A binder to this site on the archaeal KEOPS complex Pcc1-like subunit faced several kinds of chemistry at once: a strand with backbone groups open to hydrogen bonding, hydrophobic side chains from strand and helix, and scattered, positively charged arginines. An antibody Fv had to fit them all with its loops.

Target sequence: MAGALEANSTIELTFRNFETARIVHDSLKPEELLPKGTRVEVKINLRKNNLSLDINAKDTAALRATINSFLRWVAVARDMTKV

Starting Fv: VH: QVQLVQSGAEVKKPGSSVKVSCKASGGTLSRHTIGWVRQAPGQGLEWVGSVIPFLDIINYARKFQGRVTITADKSSNIAYMELTSLRFEDTAVYYCARVGEIKEKGYELEPSYELEVWGQGTTVTVSS VL: QSALTQPPSASGSPGQSVTISCTGTYNDVGDFELVSWYQQHAGKVPKLMIFEVSKRPSGVPDRFSGSKSGNTASLTVSGLQAEDEADYYCSSFLLSSFRWVFGGGTKLTVL

Binder residues are marked VH or VL and numbered sequentially along each chain, rather than by an antibody scheme. Every structure and every effect on binding here was a computational judgment from a structure prediction model, and none was measured.

At the start, CDR-H2 spanned the target's strand and helix, CDR-H3 lay against the helix, and CDR-L3 hydrogen-bonded to the strand. Each trial was built on and compared with the working design, the best one up to that point.

## Trial 1: VH 56 and 59, VL 95

Together, VH Asp56Thr, VH Asn59Gln and VL Leu95Ala were predicted to be very harmful. VH Asp56 had formed salt bridges with target Arg16 and Arg78, while VH Asn59 and the VL Leu95 backbone had hydrogen-bonded to the strand. The variant could not be placed reliably. Removing an acid between two arginines was a plausible cause, though the swaps were not separated.

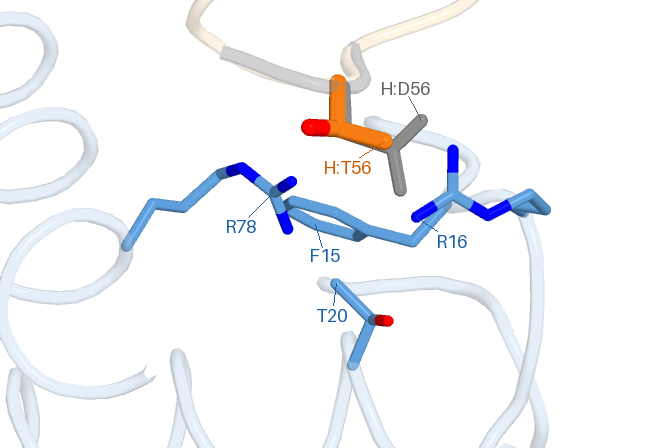
VH Asp56Thr is overlaid on the earlier pose near target Arg16 and Arg78, with the old side chain gray, the new one orange and target residues blue. The close-ups each come from a single predicted structure, whose polar contacts are dashed; the text counts only contacts that most of the models share.

## Trial 2: VL 98

VL Phe98Tyr was predicted to be harmless, with no clear benefit. Both rings rested against target Ile11 and Ile67, so this hydrophobic patch seemed to tolerate an added hydroxyl. The starting Fv remained the working design.

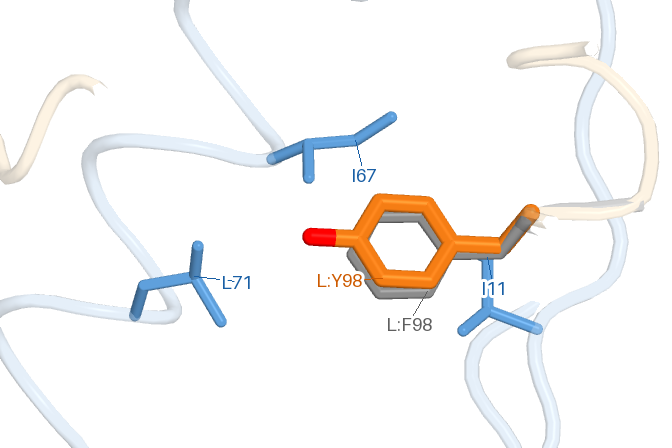
VL Phe98Tyr is shown with target Ile11, Ile67 and Leu71.

## Trial 3: VH 99, VL 32 and 98

With VH Val99Ser, VL Phe32Tyr and VL Phe98Tyr, the Fv was more likely to bind, by the model, and all three swaps entered the working design. VL Tyr98 now touched target Leu13 as well as Ile11 and Ile67. The other two positions, in CDR-H3 and CDR-L1, had no consistent target contact before or after. Since VL Phe98Tyr alone had been neutral, they may have adjusted how the loops sat, but no single swap could take the credit.

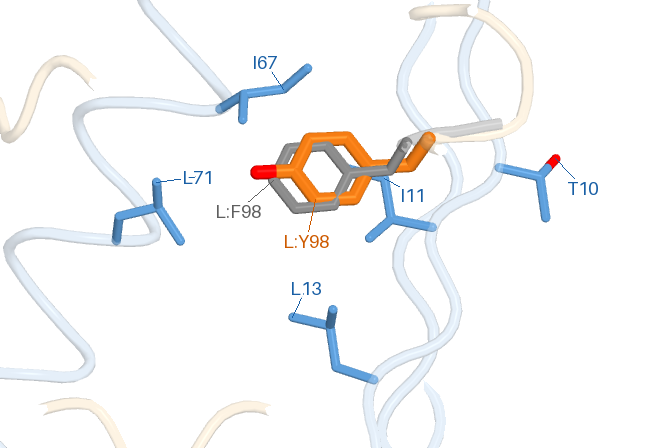
VL Phe98Tyr appears beside target Ile11, Leu13 and Ile67.

## Trial 4: VH 54 and 57

VH Phe54Thr and VH Ile57Trp were expected to reduce affinity and were dropped. VH position 54 kept its backbone hydrogen bond to target Arg78. VH Ile57 had lain against target Leu13, Phe15 and Val74, whereas tryptophan met Ile11, Leu13 and Leu71 and hydrogen-bonded to the Glu12 backbone. VL Tyr98 lost its contact with target Leu13, suggesting that the bulky ring disturbed neighboring packing.

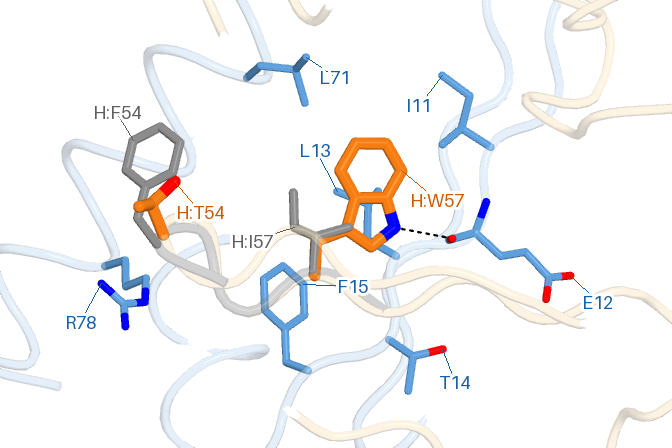
VH Ile57Trp and VH Phe54Thr are shown with target Ile11 through Phe15, Leu71 and Arg78.

## Trial 5: VH 58 and 104

The pairing of VH Ile58Glu and VH Glu104Asp was predicted to be helpful, and both were carried forward. VH Glu58 preserved the backbone pairing and packing with target Thr14 and added a salt bridge to Arg16. VH Asp56 traded its own bridge to that arginine for a backbone hydrogen bond, while VH Ile57 lost touch with target Leu13 and Val74.

In CDR-H3, the shorter VH Asp104 still bridged to target Arg72, which also gained a hydrogen bond from the VH Gly106 backbone. The new acid beside target Arg16 offered the simplest explanation, although either swap could have contributed.

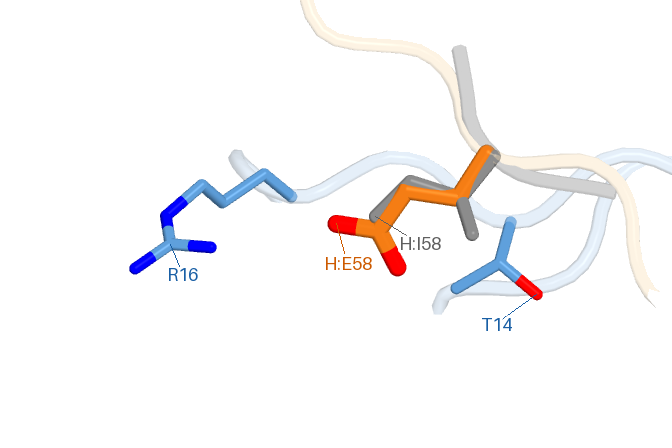
VH Ile58Glu is drawn next to target Thr14 and Arg16.

## Trial 6: VL 34

VL Leu34Lys made binding less likely, by the model, and was not kept. The CDR-L1 leucine had grazed target Arg64, and lysine found no lasting partner. Positive charge near an arginine may have been unfavorable. Farther away, the salt bridge from VH Glu58 to target Arg16 disappeared, hinting at a wider shift.

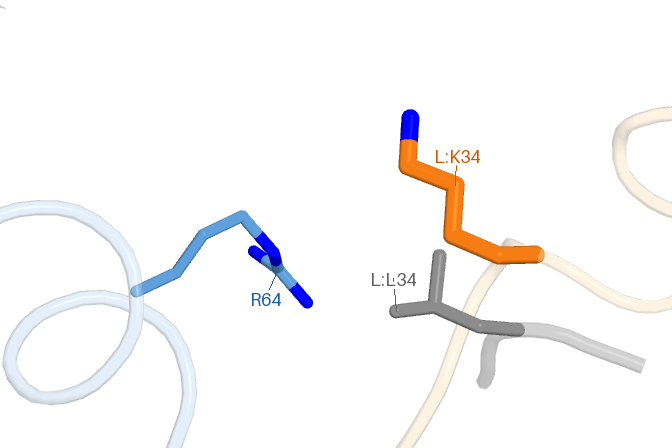
VL Leu34Lys is shown with target Arg64.

## Trial 7: VH 53 and 57

VH Pro53Met with VH Ile57Arg was expected to reduce affinity sharply, so the working design stood. The proline had only brushed target Arg78, and the isoleucine had leaned on Phe15. No dependable pose emerged for the variant. A charge in a hydrophobic spot, or the loss of a proline that restrained CDR-H2, could have been responsible.

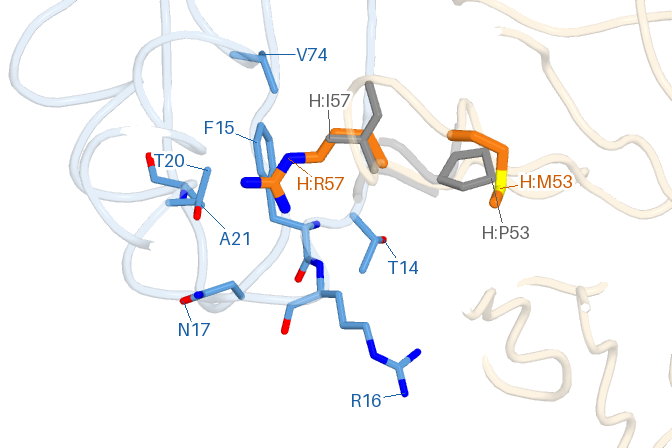
VH Ile57Arg and VH Pro53Met are laid onto the earlier pose near target Phe15, Arg16 and Val74.

## Trial 8: VH 56

VH Asp56Glu was expected to enhance affinity and joined the working design. Just before the swap, the aspartate had touched target Arg16 and Arg78 without a salt bridge to either. Glutamate gave up the packing on Arg16, kept the backbone hydrogen bond to it, and bridged to Arg78. Aspartate had reached Arg78 in the starting Fv, so the extra methylene probably helped by allowing the bridge and the backbone pairing at the same time.

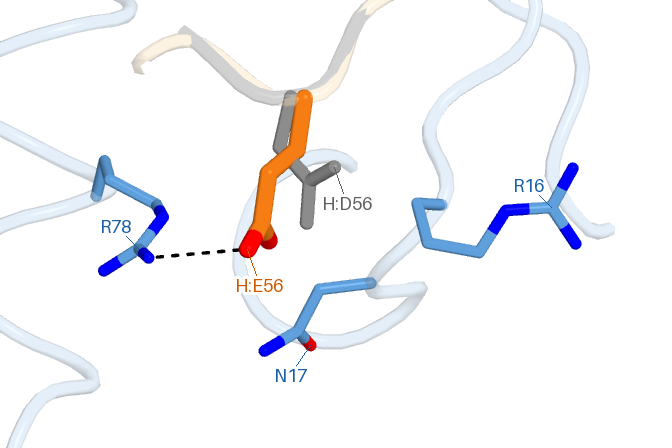
VH Asp56Glu appears with target Arg16, Asn17 and Arg78.

## Trial 9: VH 54, 55 and 113

A variant carrying VH Phe54Met, VH Leu55Gly and VH Tyr113Arg was far less likely to bind, by the model, and was set aside. VH Leu55 had covered target Leu71, Val74 and Ala75, while glycine offered only a backbone hydrogen bond to Arg78. The other two positions lost faint contacts with target arginines. VH Glu56 gained salt bridges to target Arg16 and Lys82, yet these did not rescue the variant. Uncovering the hydrophobic helix face was a likely cost.

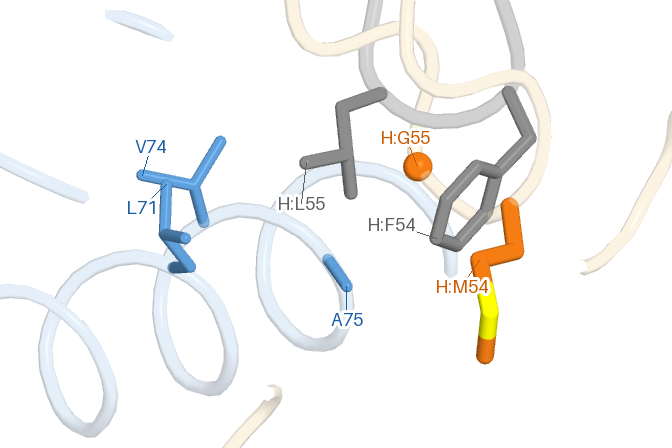
VH Leu55Gly and VH Phe54Met are shown by target Leu71, Val74 and Ala75.

## Trial 10: VH 58

On its own, VH Glu58Gln was predicted to be very harmful, and glutamate stayed. Glutamine held the backbone pairing with target Thr14 but lost the salt bridge to Arg16. The backbone bond from VH Glu56 to target Arg16 and the contact of VH Asn59 with target Leu13 also vanished. Because glutamine is nearly the same size as glutamate, the charge appeared to anchor this stretch of CDR-H2.

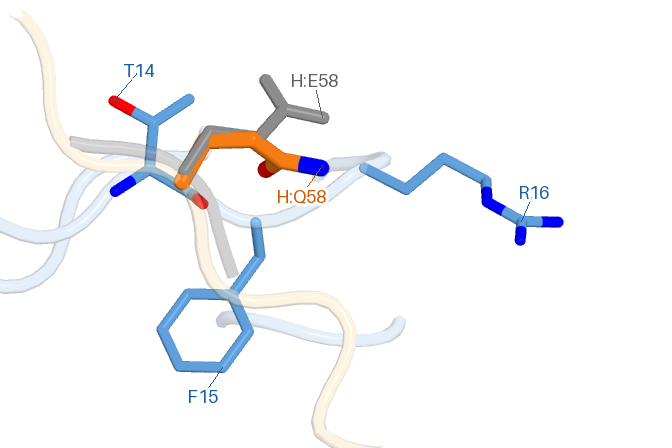
VH Glu58Gln is drawn with target Thr14, Phe15 and Arg16.

## Trial 11: VH 56 and 58, VL 98

VH Glu56Asp, VH Glu58Ile and VL Tyr98Phe, all returns to starting residues, were expected to reduce affinity greatly. None was kept. VH Asp56 bridged to both target Arg16 and Arg78, but VH Ile58 lost the Arg16 bridge and the Thr14 backbone pairing, and VL Phe98 no longer reached target Leu13. One acid shared between two arginines seemed a poor substitute for one acid apiece.

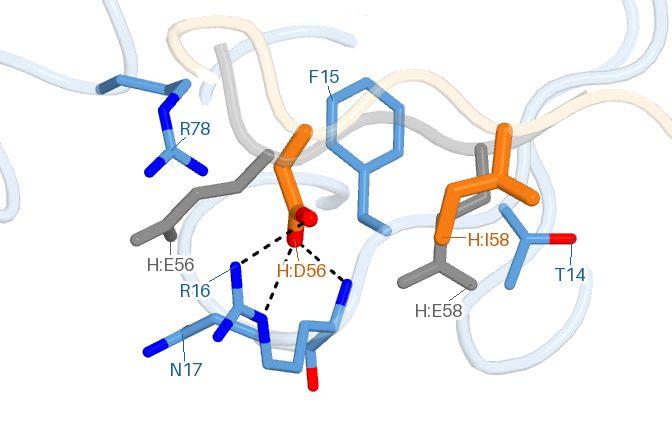
VH Glu56Asp and VH Glu58Ile appear near target Thr14, Arg16 and Arg78.

## Trial 12: VL 28

VL Asp28Asn left the predicted binding about the same, and the working design was unchanged. The CDR-L1 aspartate had skimmed target Glu6 and Asn8, and asparagine skimmed only Asn8. A backbone hydrogen bond from VL Gly30 to target Thr60 was lost at little apparent cost, suggesting that this rim of the interface was forgiving.

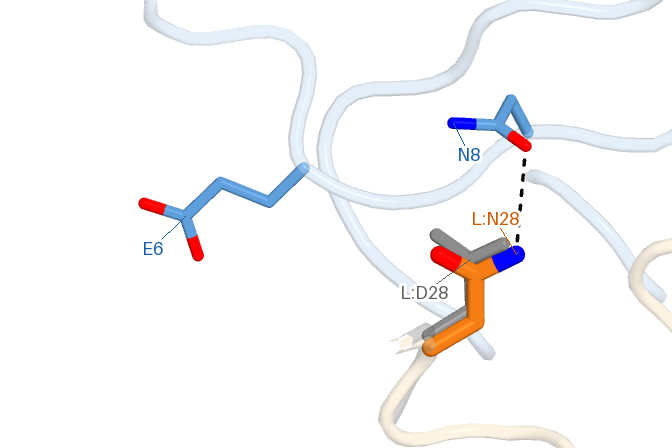
VL Asp28Asn is shown beside target Glu6 and Asn8.

## Trial 13: VH 55, VL 98

Combining VH Leu55Pro and VL Tyr98Ile made binding much less likely, by the model, and both were discarded. The leucine had covered the target helix, and the tyrosine had spanned target Ile11, Leu13 and Ile67. The variant's placement was too uncertain to read contacts from. Proline may have distorted CDR-H2, and isoleucine lacked the ring's broad surface.

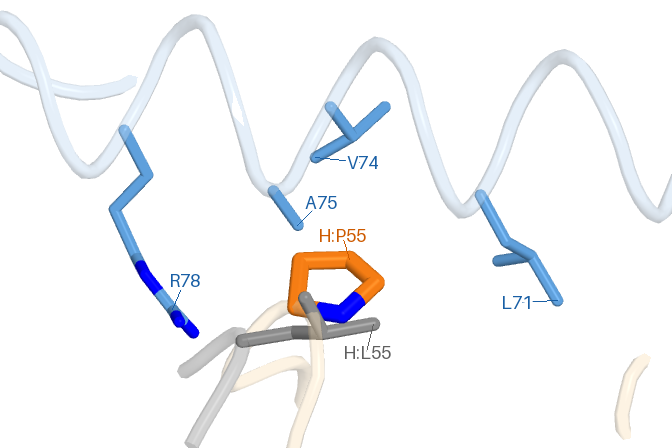
VH Leu55Pro is drawn with target Leu71, Val74, Ala75 and Arg78.

## Trial 14: VH 107 and 113, VL 98

Three tyrosine swaps, VH Tyr107Leu, VH Tyr113Asn and VL Tyr98Leu, were predicted to be strongly harmful and went no further. VL Leu98 retained target Ile11 and Ile67 but missed Leu13. The two CDR-H3 tyrosines had touched the helix only lightly, and their replacements touched it less. These modest changes did not fully explain so large a drop, and the rings may also have supported the loops.

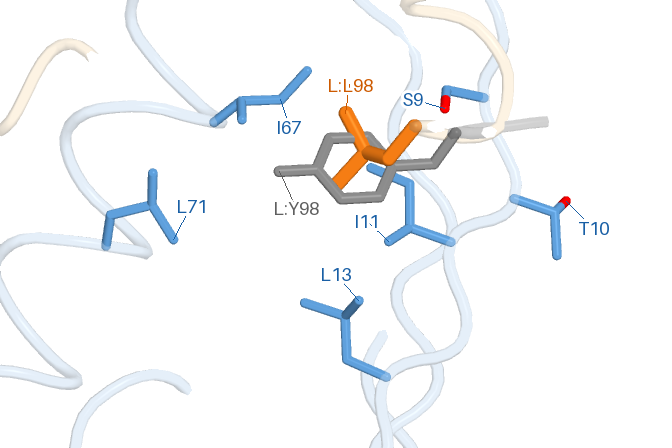
VL Tyr98Leu appears with target Ile11, Leu13 and Ile67.

## Trial 15: VH 58, 107 and 113

For VH Glu58Ile, VH Tyr107Ile and VH Tyr113His, the expectation was a steep loss of affinity, so the working design held. VH Ile58 still touched target Thr14 but lacked both the backbone pairing and the Arg16 salt bridge. VH Ile107 kept its glancing helix contacts, while VH His113 lost the faint one with target Arg64. The missing charge echoed trial 10, though the tyrosines may have mattered too.

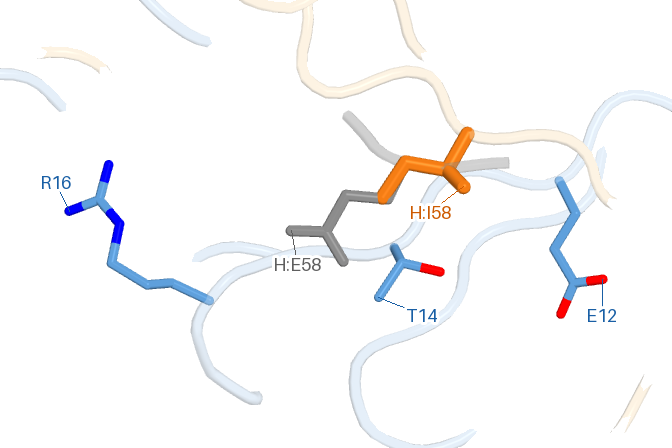
VH Glu58Ile is shown near target Glu12, Thr14 and Arg16.

## Trial 16: VH 57

VH Ile57Ser was predicted to be harmful, and isoleucine stayed. Serine still touched target Phe15, but a small polar side chain probably covered that ring less well. Elsewhere, VH Glu108 lost contact with target Ala65, and VL Gly30 lost its hydrogen bond to target Thr60.

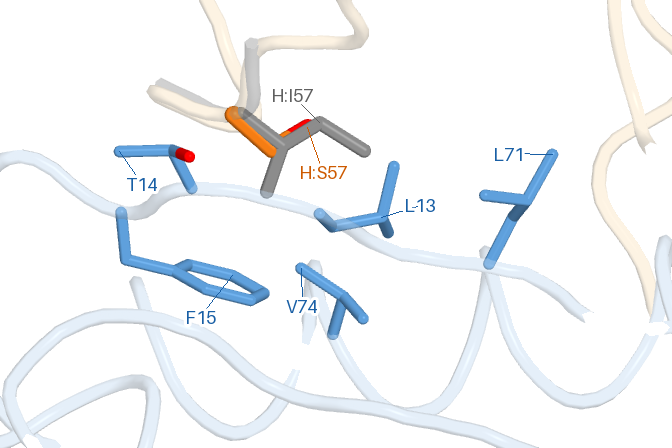
VH Ile57Ser is drawn among target Leu13, Phe15, Leu71 and Val74.

## The final design

The best design overall came from trial 8 and was far more likely to bind than the start, by the model, with a confidently predicted interface. It carried VH Asp56Glu, Ile58Glu, Val99Ser and Glu104Asp, along with VL Phe32Tyr and Phe98Tyr.

Final Fv: VH: QVQLVQSGAEVKKPGSSVKVSCKASGGTLSRHTIGWVRQAPGQGLEWVGSVIPFLEIENYARKFQGRVTITADKSSNIAYMELTSLRFEDTAVYYCARSGEIKDKGYELEPSYELEVWGQGTTVTVSS VL: QSALTQPPSASGSPGQSVTISCTGTYNDVGDYELVSWYQQHAGKVPKLMIFEVSKRPSGVPDRFSGSKSGNTASLTVSGLQAEDEADYYCSSFLLSSYRWVFGGGTKLTVL

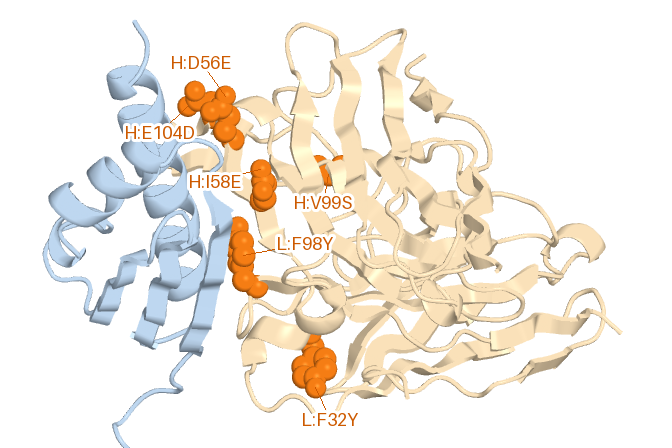
The whole final complex is shown with the target pale blue, the binder pale orange and side chains that differ from the start as orange spheres.

## What this target wanted

The predictions favored a separate acid for each interface arginine: VH Glu58 for target Arg16, VH Glu56 for Arg78, VH Asp104 for Arg72 and VH Glu110 for Arg64. Single swaps supported the first two, pointing to charge at VH 58 and length at VH 56. Backbone hydrogen bonds from CDR-H2 and CDR-L3 aligned the Fv along the target strand.

For the hydrophobic surface, they favored leucine at VH 55 against the helix, isoleucine at VH 57 against target Phe15, and an aromatic ring at VL 98, though the evidence for VH 55 and for needing that ring came from combined swaps. VH Leu109 and VH Pro111 covered target Leu71 but were never varied.

The changes to avoid, by the model, were neutralizing VH 58, putting lysine at VL 34 near target Arg64, and making VH 57 small and polar. Combinations that put a bulky or charged residue at VH 57, removed VH Leu55 or replaced the CDR-H3 tyrosines also fared poorly, even when new contacts appeared elsewhere.